An Antibody Fv Against an Arm DNA-Binding Domain

Target, an Arm DNA-binding domain-containing protein from Pseudomonadota: MLNDAKLRGAKPRDKAYKLTDSHRLYLEVKPSGGKLWRWNYSYDGKQKSMNFGIYPMVSLLDARTKRDEAYAVLC
Starting antibody Fv, VH (H:) then VL (L:), each chain numbered sequentially: VH: DVQLVESGGGLVQPGGSRKLSCSASGFIFSYYSMHWVRQAPEKGLEWVAYIRSTGGRTYYADTVKGRFTISRDDPKNTLFLQMTSLRSEDTAMYYCVRLSLVDIEGRALFWGQGTTLTVSS VL: DIVMTQATSSVPVTPGESVSISCRSSKSLVNYDGDNSLYWFLQRPGQSPQLLIYRGSNRHSGVPDRFSGSGSGTAFTLTISRLEAEDVGVYYCMQKNEYSVTFGAGTKLELK

Backbone model:
């Protein structure tokens, strides 16, 4: 589970890496320092990923809201 | 089946007030952002307002800011649009629209049938 | 606010021809992973709008393959090949962001 301290404290590395929340939501931390919300899902037997926007403009609450809406739509 | 049924339209005097309702069924209403979109007679579509599923956030088109209030009653699966200081240019078909914050596989969108508001003397 | 412009308000058409409808946005609609937040709708007379294309180029389920969306950034095109009489109506483009939704003014296709 993520919290704001973890999100703010995440520093860029040489390669992009993930900070995982729950239910397939994660923050991708890019080498540039950009922090991008992503959500992994399956559709028609294929693994897909969705961009939910950039932290902190899209907050943790906003990203979790988008995850829950997206999951409800798929179900 | 997903259903969105608008009500509360009709004839209203300029300067008057009216509250539109949209009854939702066939999906878990509390999980969705909801919108109002209107279409004046013989005119194009105009977005009016939306309300998020969480956080209580609301957004309005400039043409209705300060006069219209969008709200929701999640236990009753109902979306509202409270309109005040109505003008003749508010005459339109008003659609309740389910449009999720994210577009996932094109499945997030559903239009209601509309309710007609006429603002005239 | 993002302004959506459909420069052509009406196009007379004949069944069987190919038709293109243009839409421009005042700002880029490209998301960070390359998708465009642009949608196309058809509104037939007396009906609610129906979704044709989502995220720039993806056909909505049940939409015939004669409809295709193209373009990126600020310029988008809906193309209808082998147009059928049932394709007449008003076509709208739409953008959606975190704060608002904006429609173009519409382009009406009508039989000659």
């Amino acid at each position: 589970m993520l919290n704001d301290a973890k999100l703010r404290g995440a520093k860029p590395r040489d390669k992009a890496y993930k900070l995982t929340d729950s239910h397939r939501l994660y923050l991708e931390v890019k080498p540039s320092g950009g922090k991008l919300w992503r959500w992994n899902y399956s559709y028609d037997g294929k693994q897909k990923s969705m961009n939910f926007g950039i932290y902190p403009m899209v907050s943790l609450l906003d990203a979790r809201t988008k995850r829950d809406e997206a999951y409800a739509v798929l179900c | 089946d997903v259903q969105l049924v608008e009500s509360g339209g009709g004839l209203v005097q300029p300067g008057g007030s009216r509250k539109l309702s949209c009854s939702a069924s066939g999906f878990i209403f509390s999980y969705y952002s909801m919108h109002w979109v209107r279409q004046a007679p013989e005119k194009g579509l105009e977005w009016v307002a939306y309300i998020r599923s969480t956080g209580g956030r609301t957004y309005y088109a400039d043409t209705v800011k300060g006069r219209f209030t969008i709200s929701r009653d999640d236990p009753k699966n109902t979306l509202f649009l409270q309109m005040t200081s109505l003008r003749s240019e508010d005459t339109a078909m008003y659609y309740c629209v389910r449009l999720s914050l994210v577009d996932i596989e094109g499945r997030a969108l559903f239009w209601g049938q509309g309710t007609t508001l006429t603002v005239s003397s | 606010d993002i302004v959506m412009t459909q420069a052509t308000s009406s196009v007379p058409v004949t069944p069987g021809e190919s038709v293109s409808i243009s839409c421009r946005s005042s700002k880029s609609l490209v998301n960070y992973d390359g998708d465009n937040s642009l949608y196309w709708f058809l509104q037939r007379p007396g009906q609610s709008p129906q979704l044709l294309i989502y995220r720039g180029s993806n056909r909505h389920s049940g939409v015939p393959d004669r409809f295709s969306g193209s373009g990126s950034g600020t310029a988008f095109t809906l193309t209808i090949s082998r147009l059928e009489a049932e394709d007449v109506g008003v076509y709208y483009c739409m953008q959606k962001n975190e704060y608002s939704v904006t429609f173009g003014a519409g382009t009406k296709l009508e039989l000659k």
Every structure and every binding effect described below is computed, not measured.

1. The H:S33D mutant looks like a worse predicted binder than the parent sequence, here the starting design. S33 lies in CDR-H1, where both its backbone and its side chain hydrogen-bond to E69 on a target helix. The model gives D33 no reliable placement, so its contacts cannot be described. A likely reason for the loss is charge: the edit sets an acid beside the target's own acid, E69. The parent keeps S33.

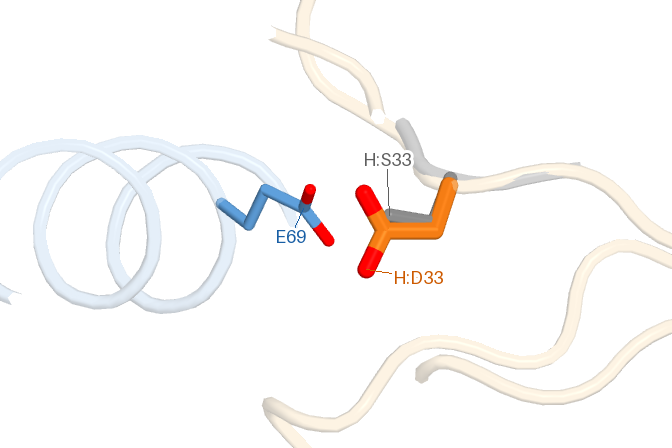
H:S33D laid onto the earlier design's pose, near target E69, with the old side chain gray, the new one orange and the target's residue blue. Dashes in these pictures mark polar contacts in a single prediction; the text follows the consensus of the predictions, so the two can differ.

2. Consider H:Y31K, also in CDR-H1. Relative to the parent sequence, the predicted affinity of this mutant for the target is raised. Y31 rests against target A72, and K31 does the same, so the contact at this position hardly changes. Elsewhere, H:V102 gains contact with target M50. These contacts do not really explain the gain. K's positive charge may suit a helix surface that carries the acids D68 and E69, but no salt bridge appears. K31 is carried forward.

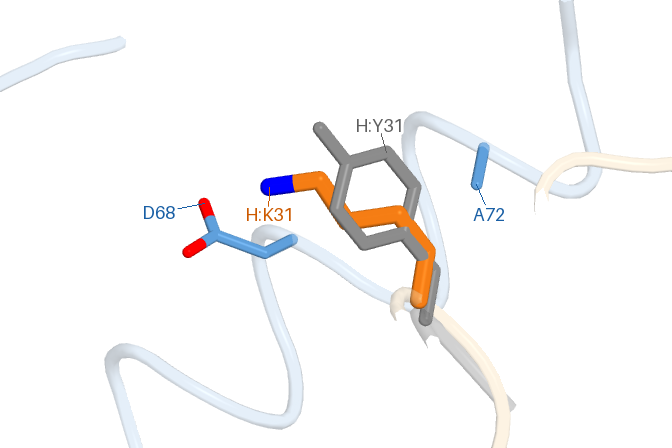
H:Y31K, with target residues D68 and A72.

3. It is the H:R52K mutant whose binding is assessed here, and that binding is predicted to be weaker than that of the parent sequence. R52, in CDR-H2, forms a salt bridge with target D62, and K52 still forms one. Charge alone is therefore not enough. K has fewer hydrogen-bonding groups than R, which may make it a poorer partner for an acid. Away from the edit, H:S53 loses its hydrogen bond to target E69 and L:D33 loses one to the backbone of target N51, while H:Y32 gains contact with E69. R52 stays.

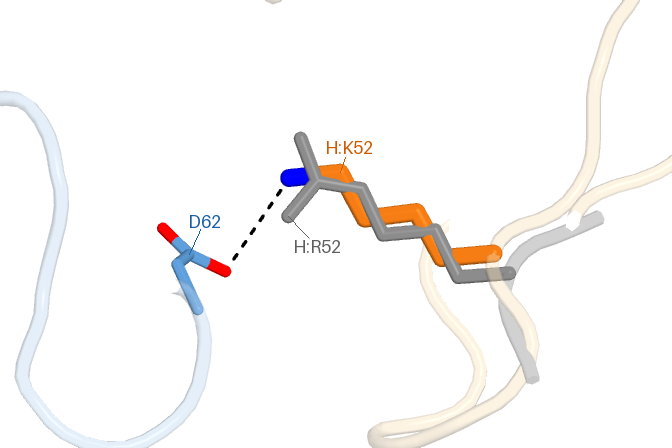
H:R52K, with target residue D62.

4. Predicted affinity after H:S33Y, L:N31R and L:Y32R together stands far below that of the parent sequence. S33 hydrogen-bonds to target E69, L:N31 has no lasting contact, and L:Y32, in CDR-L1, lies against L36 and N51 on the target's strands. None of the three new side chains has a reliable modelled position. One plausible problem is that R at L:32 replaces an aromatic ring with a charge beside nonpolar L36, but the edits came together and the share of each is unknown. None is kept.

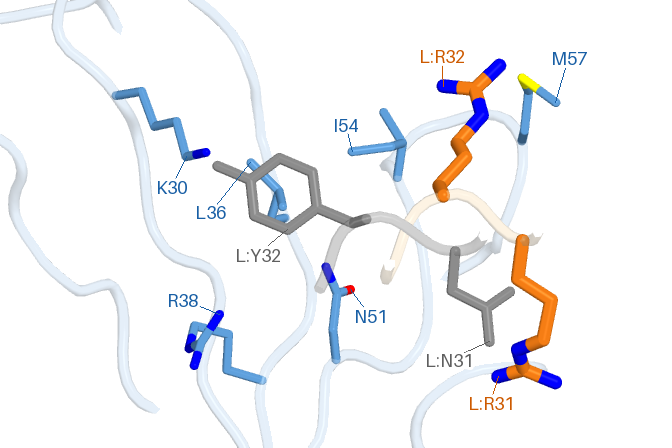
L:N31R and L:Y32R, with target residues K30, L36, R38, N51, I54 and M57.

5. Note on H:Y32F: the edit improves predicted affinity for the target. Y32 hydrogen-bonds through its side chain to the backbone of target A72 and V73 and also rests against both residues. F32 has no hydroxyl, so those hydrogen bonds go, but its ring touches E69, A72 and V73. The model also drops hydrogen bonds from H:S53 to E69 and from H:R107 to the backbone of V73, while H:S100 gains contact with E69. The likely reason is polarity: a fully nonpolar ring suits A72 and V73. F32 joins the parent.

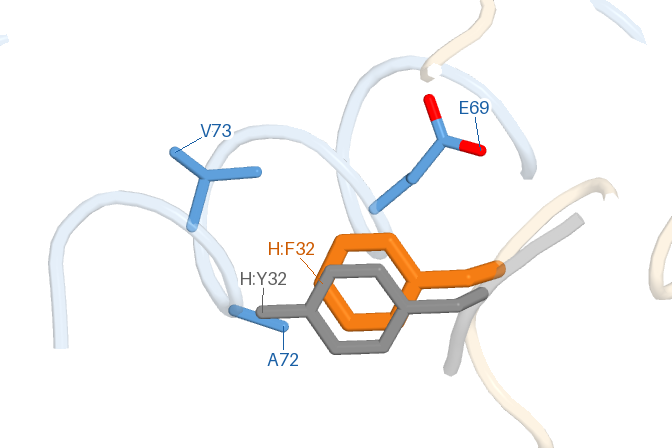
H:Y32F, with target residues E69, A72 and V73.

6. The H:F32D mutant looks like a worse predicted binder than the parent sequence. F32 covers E69, A72 and V73 on the target helix. D32 gives up that contact and brings a negative charge close to E69, so repulsion probably adds to the lost nonpolar contact. H:S53 regains a hydrogen bond to E69, and H:R107 regains one to the backbone of V73 while losing its side-chain contact there. These gains do not make up the difference. F32 remains.

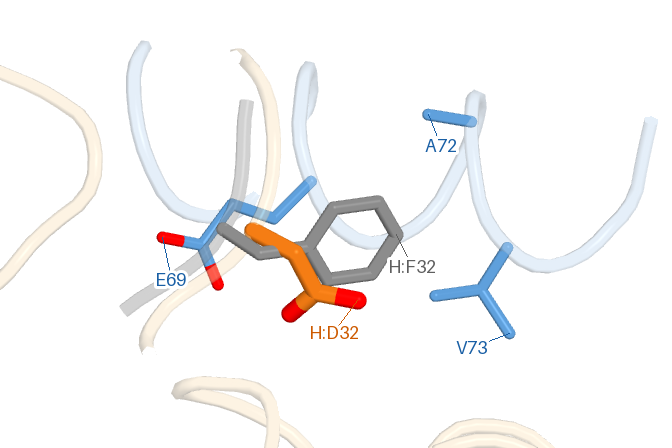
H:F32D, with target residues E69, A72 and V73.

7. Consider H:R52E, H:R98V and H:D103N together. Relative to the parent sequence, the predicted affinity of this mutant is greatly lowered. R52 has its salt bridge with target D62, whereas E52 places like charge close to like. R98 and D103, both in CDR-H3, have only slight contact with V73 and M50, and their replacements have none that lasts. H:T54 also loses its contacts with target T65. Charge reversal at 52 is the likeliest cause, though the trial does not isolate it. All three edits are dropped.

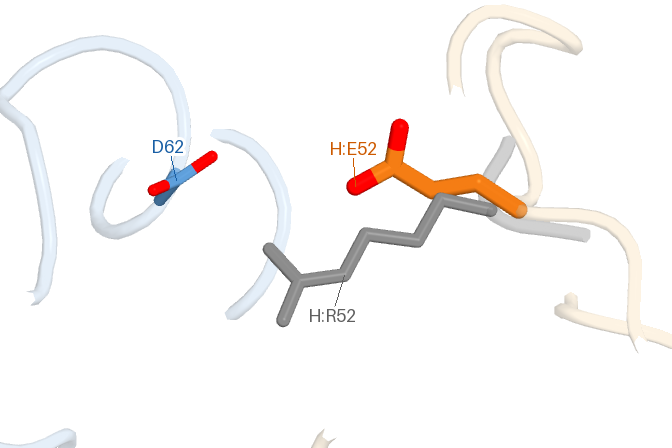
H:R52E, with target residue D62.

8. It is the H:A108G mutant whose binding is assessed here, and that binding is predicted to be on par with that of the parent sequence. In the parent's model, A108, near the end of CDR-H3, has no lasting contact with the target, and neither does G108. The only listed change is the loss of contact between H:S100 and target E69. Removing one methyl group from a side chain that does little here would be expected to matter little. The parent keeps A108.

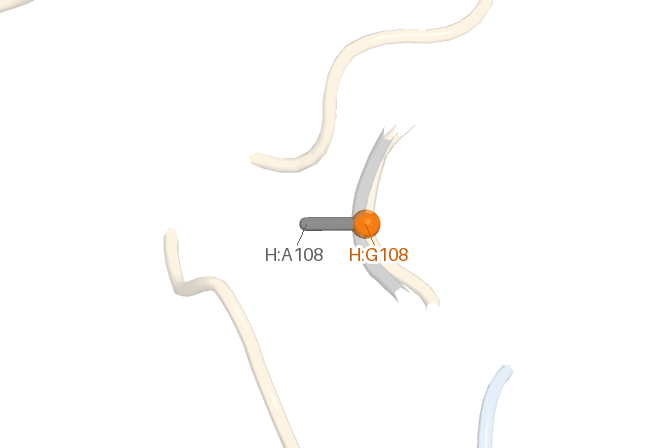
H:A108G, with no target residue close enough to be drawn.

9. Predicted affinity after H:S100P, L:N31D and L:E98D together stands above that of the parent sequence. P100, in CDR-H3, touches target E69 as S100 does. D31, in CDR-L1, hydrogen-bonds to target N51, where N31 has no lasting contact. D98, in CDR-L3, keeps the salt bridge that E98 makes with target K66. L:D33 also gains a hydrogen bond to N51. The added polar contacts at N51 may contribute, but no edit can be credited alone. All three are carried forward.

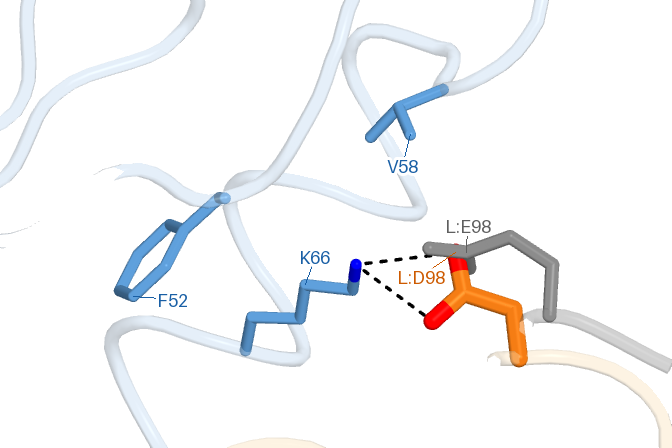
L:E98D, with target residues F52, V58 and K66.

10. Note on H:I104M: the edit leaves predicted affinity for the target as it is. I104 sits in CDR-H3 among W39, Y41, M50, A70, V73 and L74 of the target, and M104 touches the same six. Both side chains are nonpolar and similar in size, which probably explains the tie. Small shifts occur elsewhere: H:V102 gains contact with M50, H:E105 loses contact with Y41, and L:Y32 loses contact with G53. I104 stays.

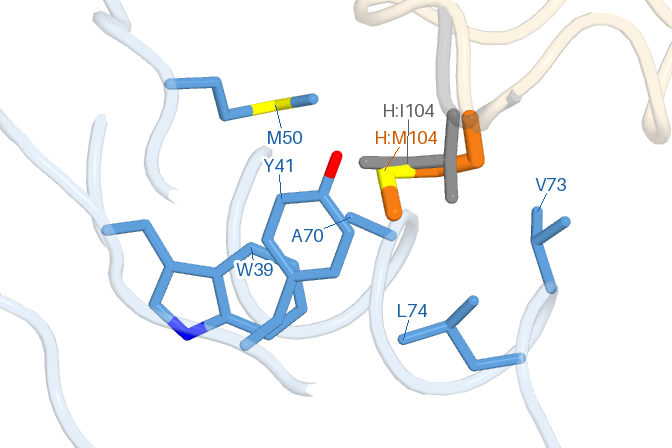
H:I104M, with target residues W39, Y41, M50, A70, V73 and L74.

11. The mutant with H:K31T, H:G55L and H:L101S looks like a worse predicted binder than the parent sequence. K31 rests against target A72, but the shorter T31 makes only faint contact. L101 lies against K66 and E69. S101 loses that coverage, though its backbone still hydrogen-bonds to E69. L55, in CDR-H2, gains firm contact with target L61. The smaller side chains at 31 and 101 may cost more than L55 adds, but the three effects cannot be separated. None is kept.

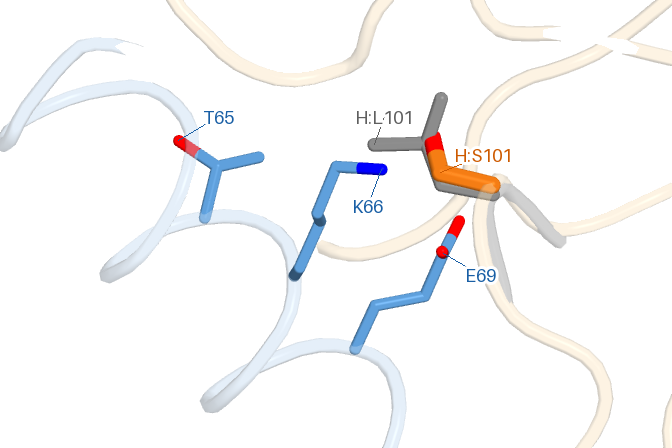
H:L101S, with target residues T65, K66 and E69.

12. Consider H:G55L, H:L101N and H:D103L together. Relative to the parent sequence, the predicted affinity of this mutant is neither raised nor lowered. L55 again reaches target L61. N101 keeps contact with K66, adds a hydrogen bond to it, and retains the backbone hydrogen bond to E69. L103 loses the slight contact D103 has with M50. N101's polar bond may offset its lost contact with E69, though opposing effects among the edits could also give a tie. The parent is unchanged.

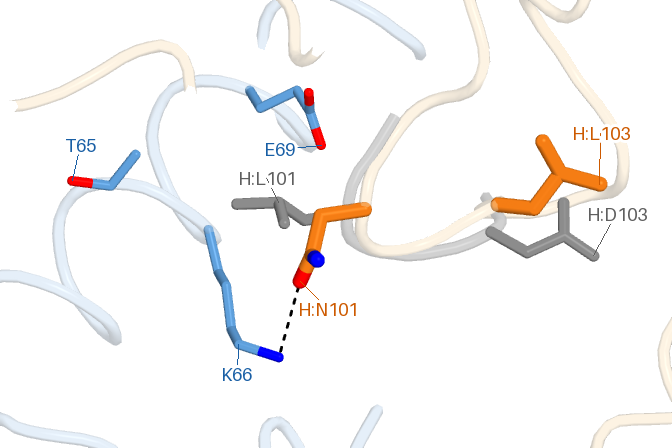
H:L101N and H:D103L, with target residues T65, K66 and E69.

13. It is the mutant with H:K31Y, H:E105G and H:L109A whose binding is assessed here, and that binding is predicted to be weaker than that of the parent sequence. Y31 still touches target A72, and position 109 has no lasting contact before or after. E105, in CDR-H3, has a salt bridge with target K48, a hydrogen bond to Y41, and contact with Y41 and Y43. G105 has no side chain to make them. That loss is the most visible one, though the edits are not tested apart. E105 and the others stay.

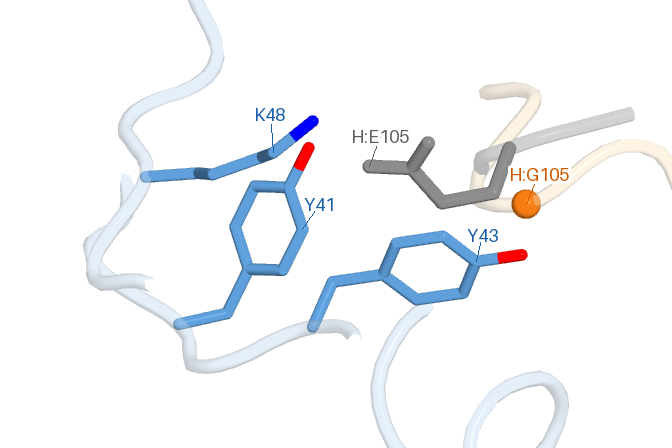
H:E105G, with target residues Y41, Y43 and K48.

14. Predicted affinity after H:S53I stands below that of the parent sequence. S53, in CDR-H2, has only a light contact with target T65, while I53 presses more fully against it. More contact, then, does not bring a better prediction, and the contacts do not explain the result. A bulky nonpolar side chain may simply be a poor match for the polar T65. S53 is retained.

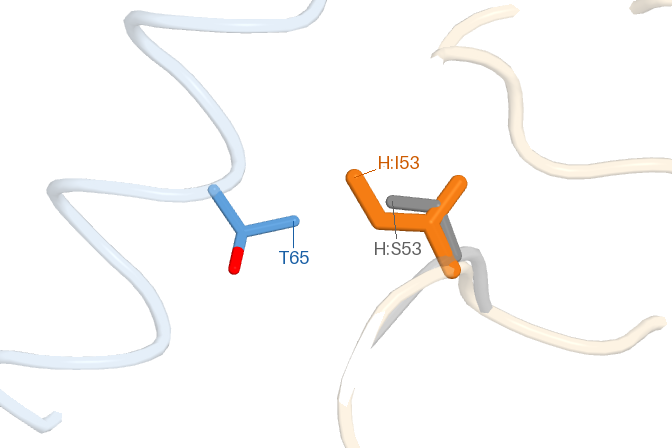
H:S53I, with target residue T65.

15. Note on H:R52F: the edit weakens predicted affinity for the target. R52's salt bridge with D62 disappears, and F52 makes only faint contact with D62 and T65. H:T54 also loses its hydrogen bond to T65, and L:Y32 its contact with G53, while H:V102 gains contact with M50. An uncharged ring cannot replace R's charge beside an acid, which probably accounts for the loss. R52 stays.

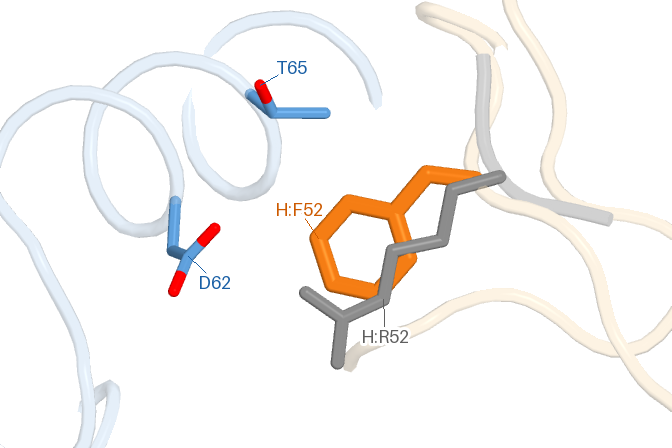
H:R52F, with target residues D62 and T65.

The best design overall is the mutant from paragraph 9, which carries H:Y31K, H:Y32F, H:S100P, L:N31D and L:E98D. It is predicted to bind far better than the starting design.
Final antibody Fv, VH then VL: VH: DVQLVESGGGLVQPGGSRKLSCSASGFIFSKFSMHWVRQAPEKGLEWVAYIRSTGGRTYYADTVKGRFTISRDDPKNTLFLQMTSLRSEDTAMYYCVRLPLVDIEGRALFWGQGTTLTVSS VL: DIVMTQATSSVPVTPGESVSISCRSSKSLVDYDGDNSLYWFLQRPGQSPQLLIYRGSNRHSGVPDRFSGSGSGTAFTLTISRLEAEDVGVYYCMQKNDYSVTFGAGTKLELK

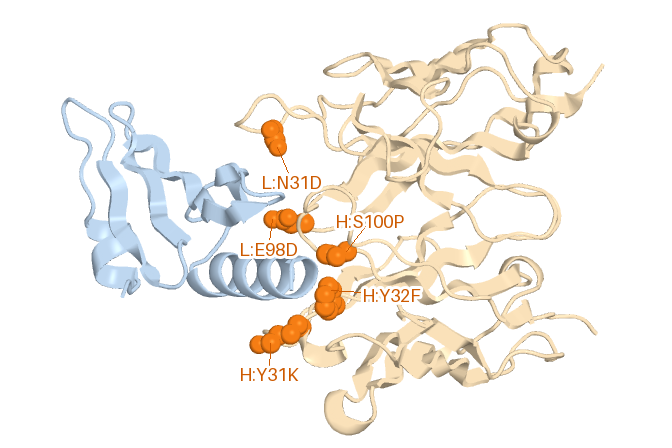
The whole final complex, with the target pale blue, the binder pale orange, and the side chains that differ from the start shown as orange spheres.

What this target wants from a binder, as far as the predictions go, is a match to its acidic helix and to the nonpolar surface beside it. At H:52 they favor R facing D62; K, F and, in a combination, E all fare worse. At H:33 they favor small S beside E69, and at H:32 a nonpolar aromatic ring against A72 and V73. K at H:31 is favored over Y, though the contacts do not show why. H:104 needs a nonpolar side chain, and I and M serve equally. E at H:105 appears valuable for K48 and Y41, and Y at L:32 for L36, but both were changed only in combinations. P at H:100 and D at L:31 and L:98 are favored as a set. H:108 tolerates G. The clearest things to avoid are acids near D62 or E69 and a bulky nonpolar side chain at H:53.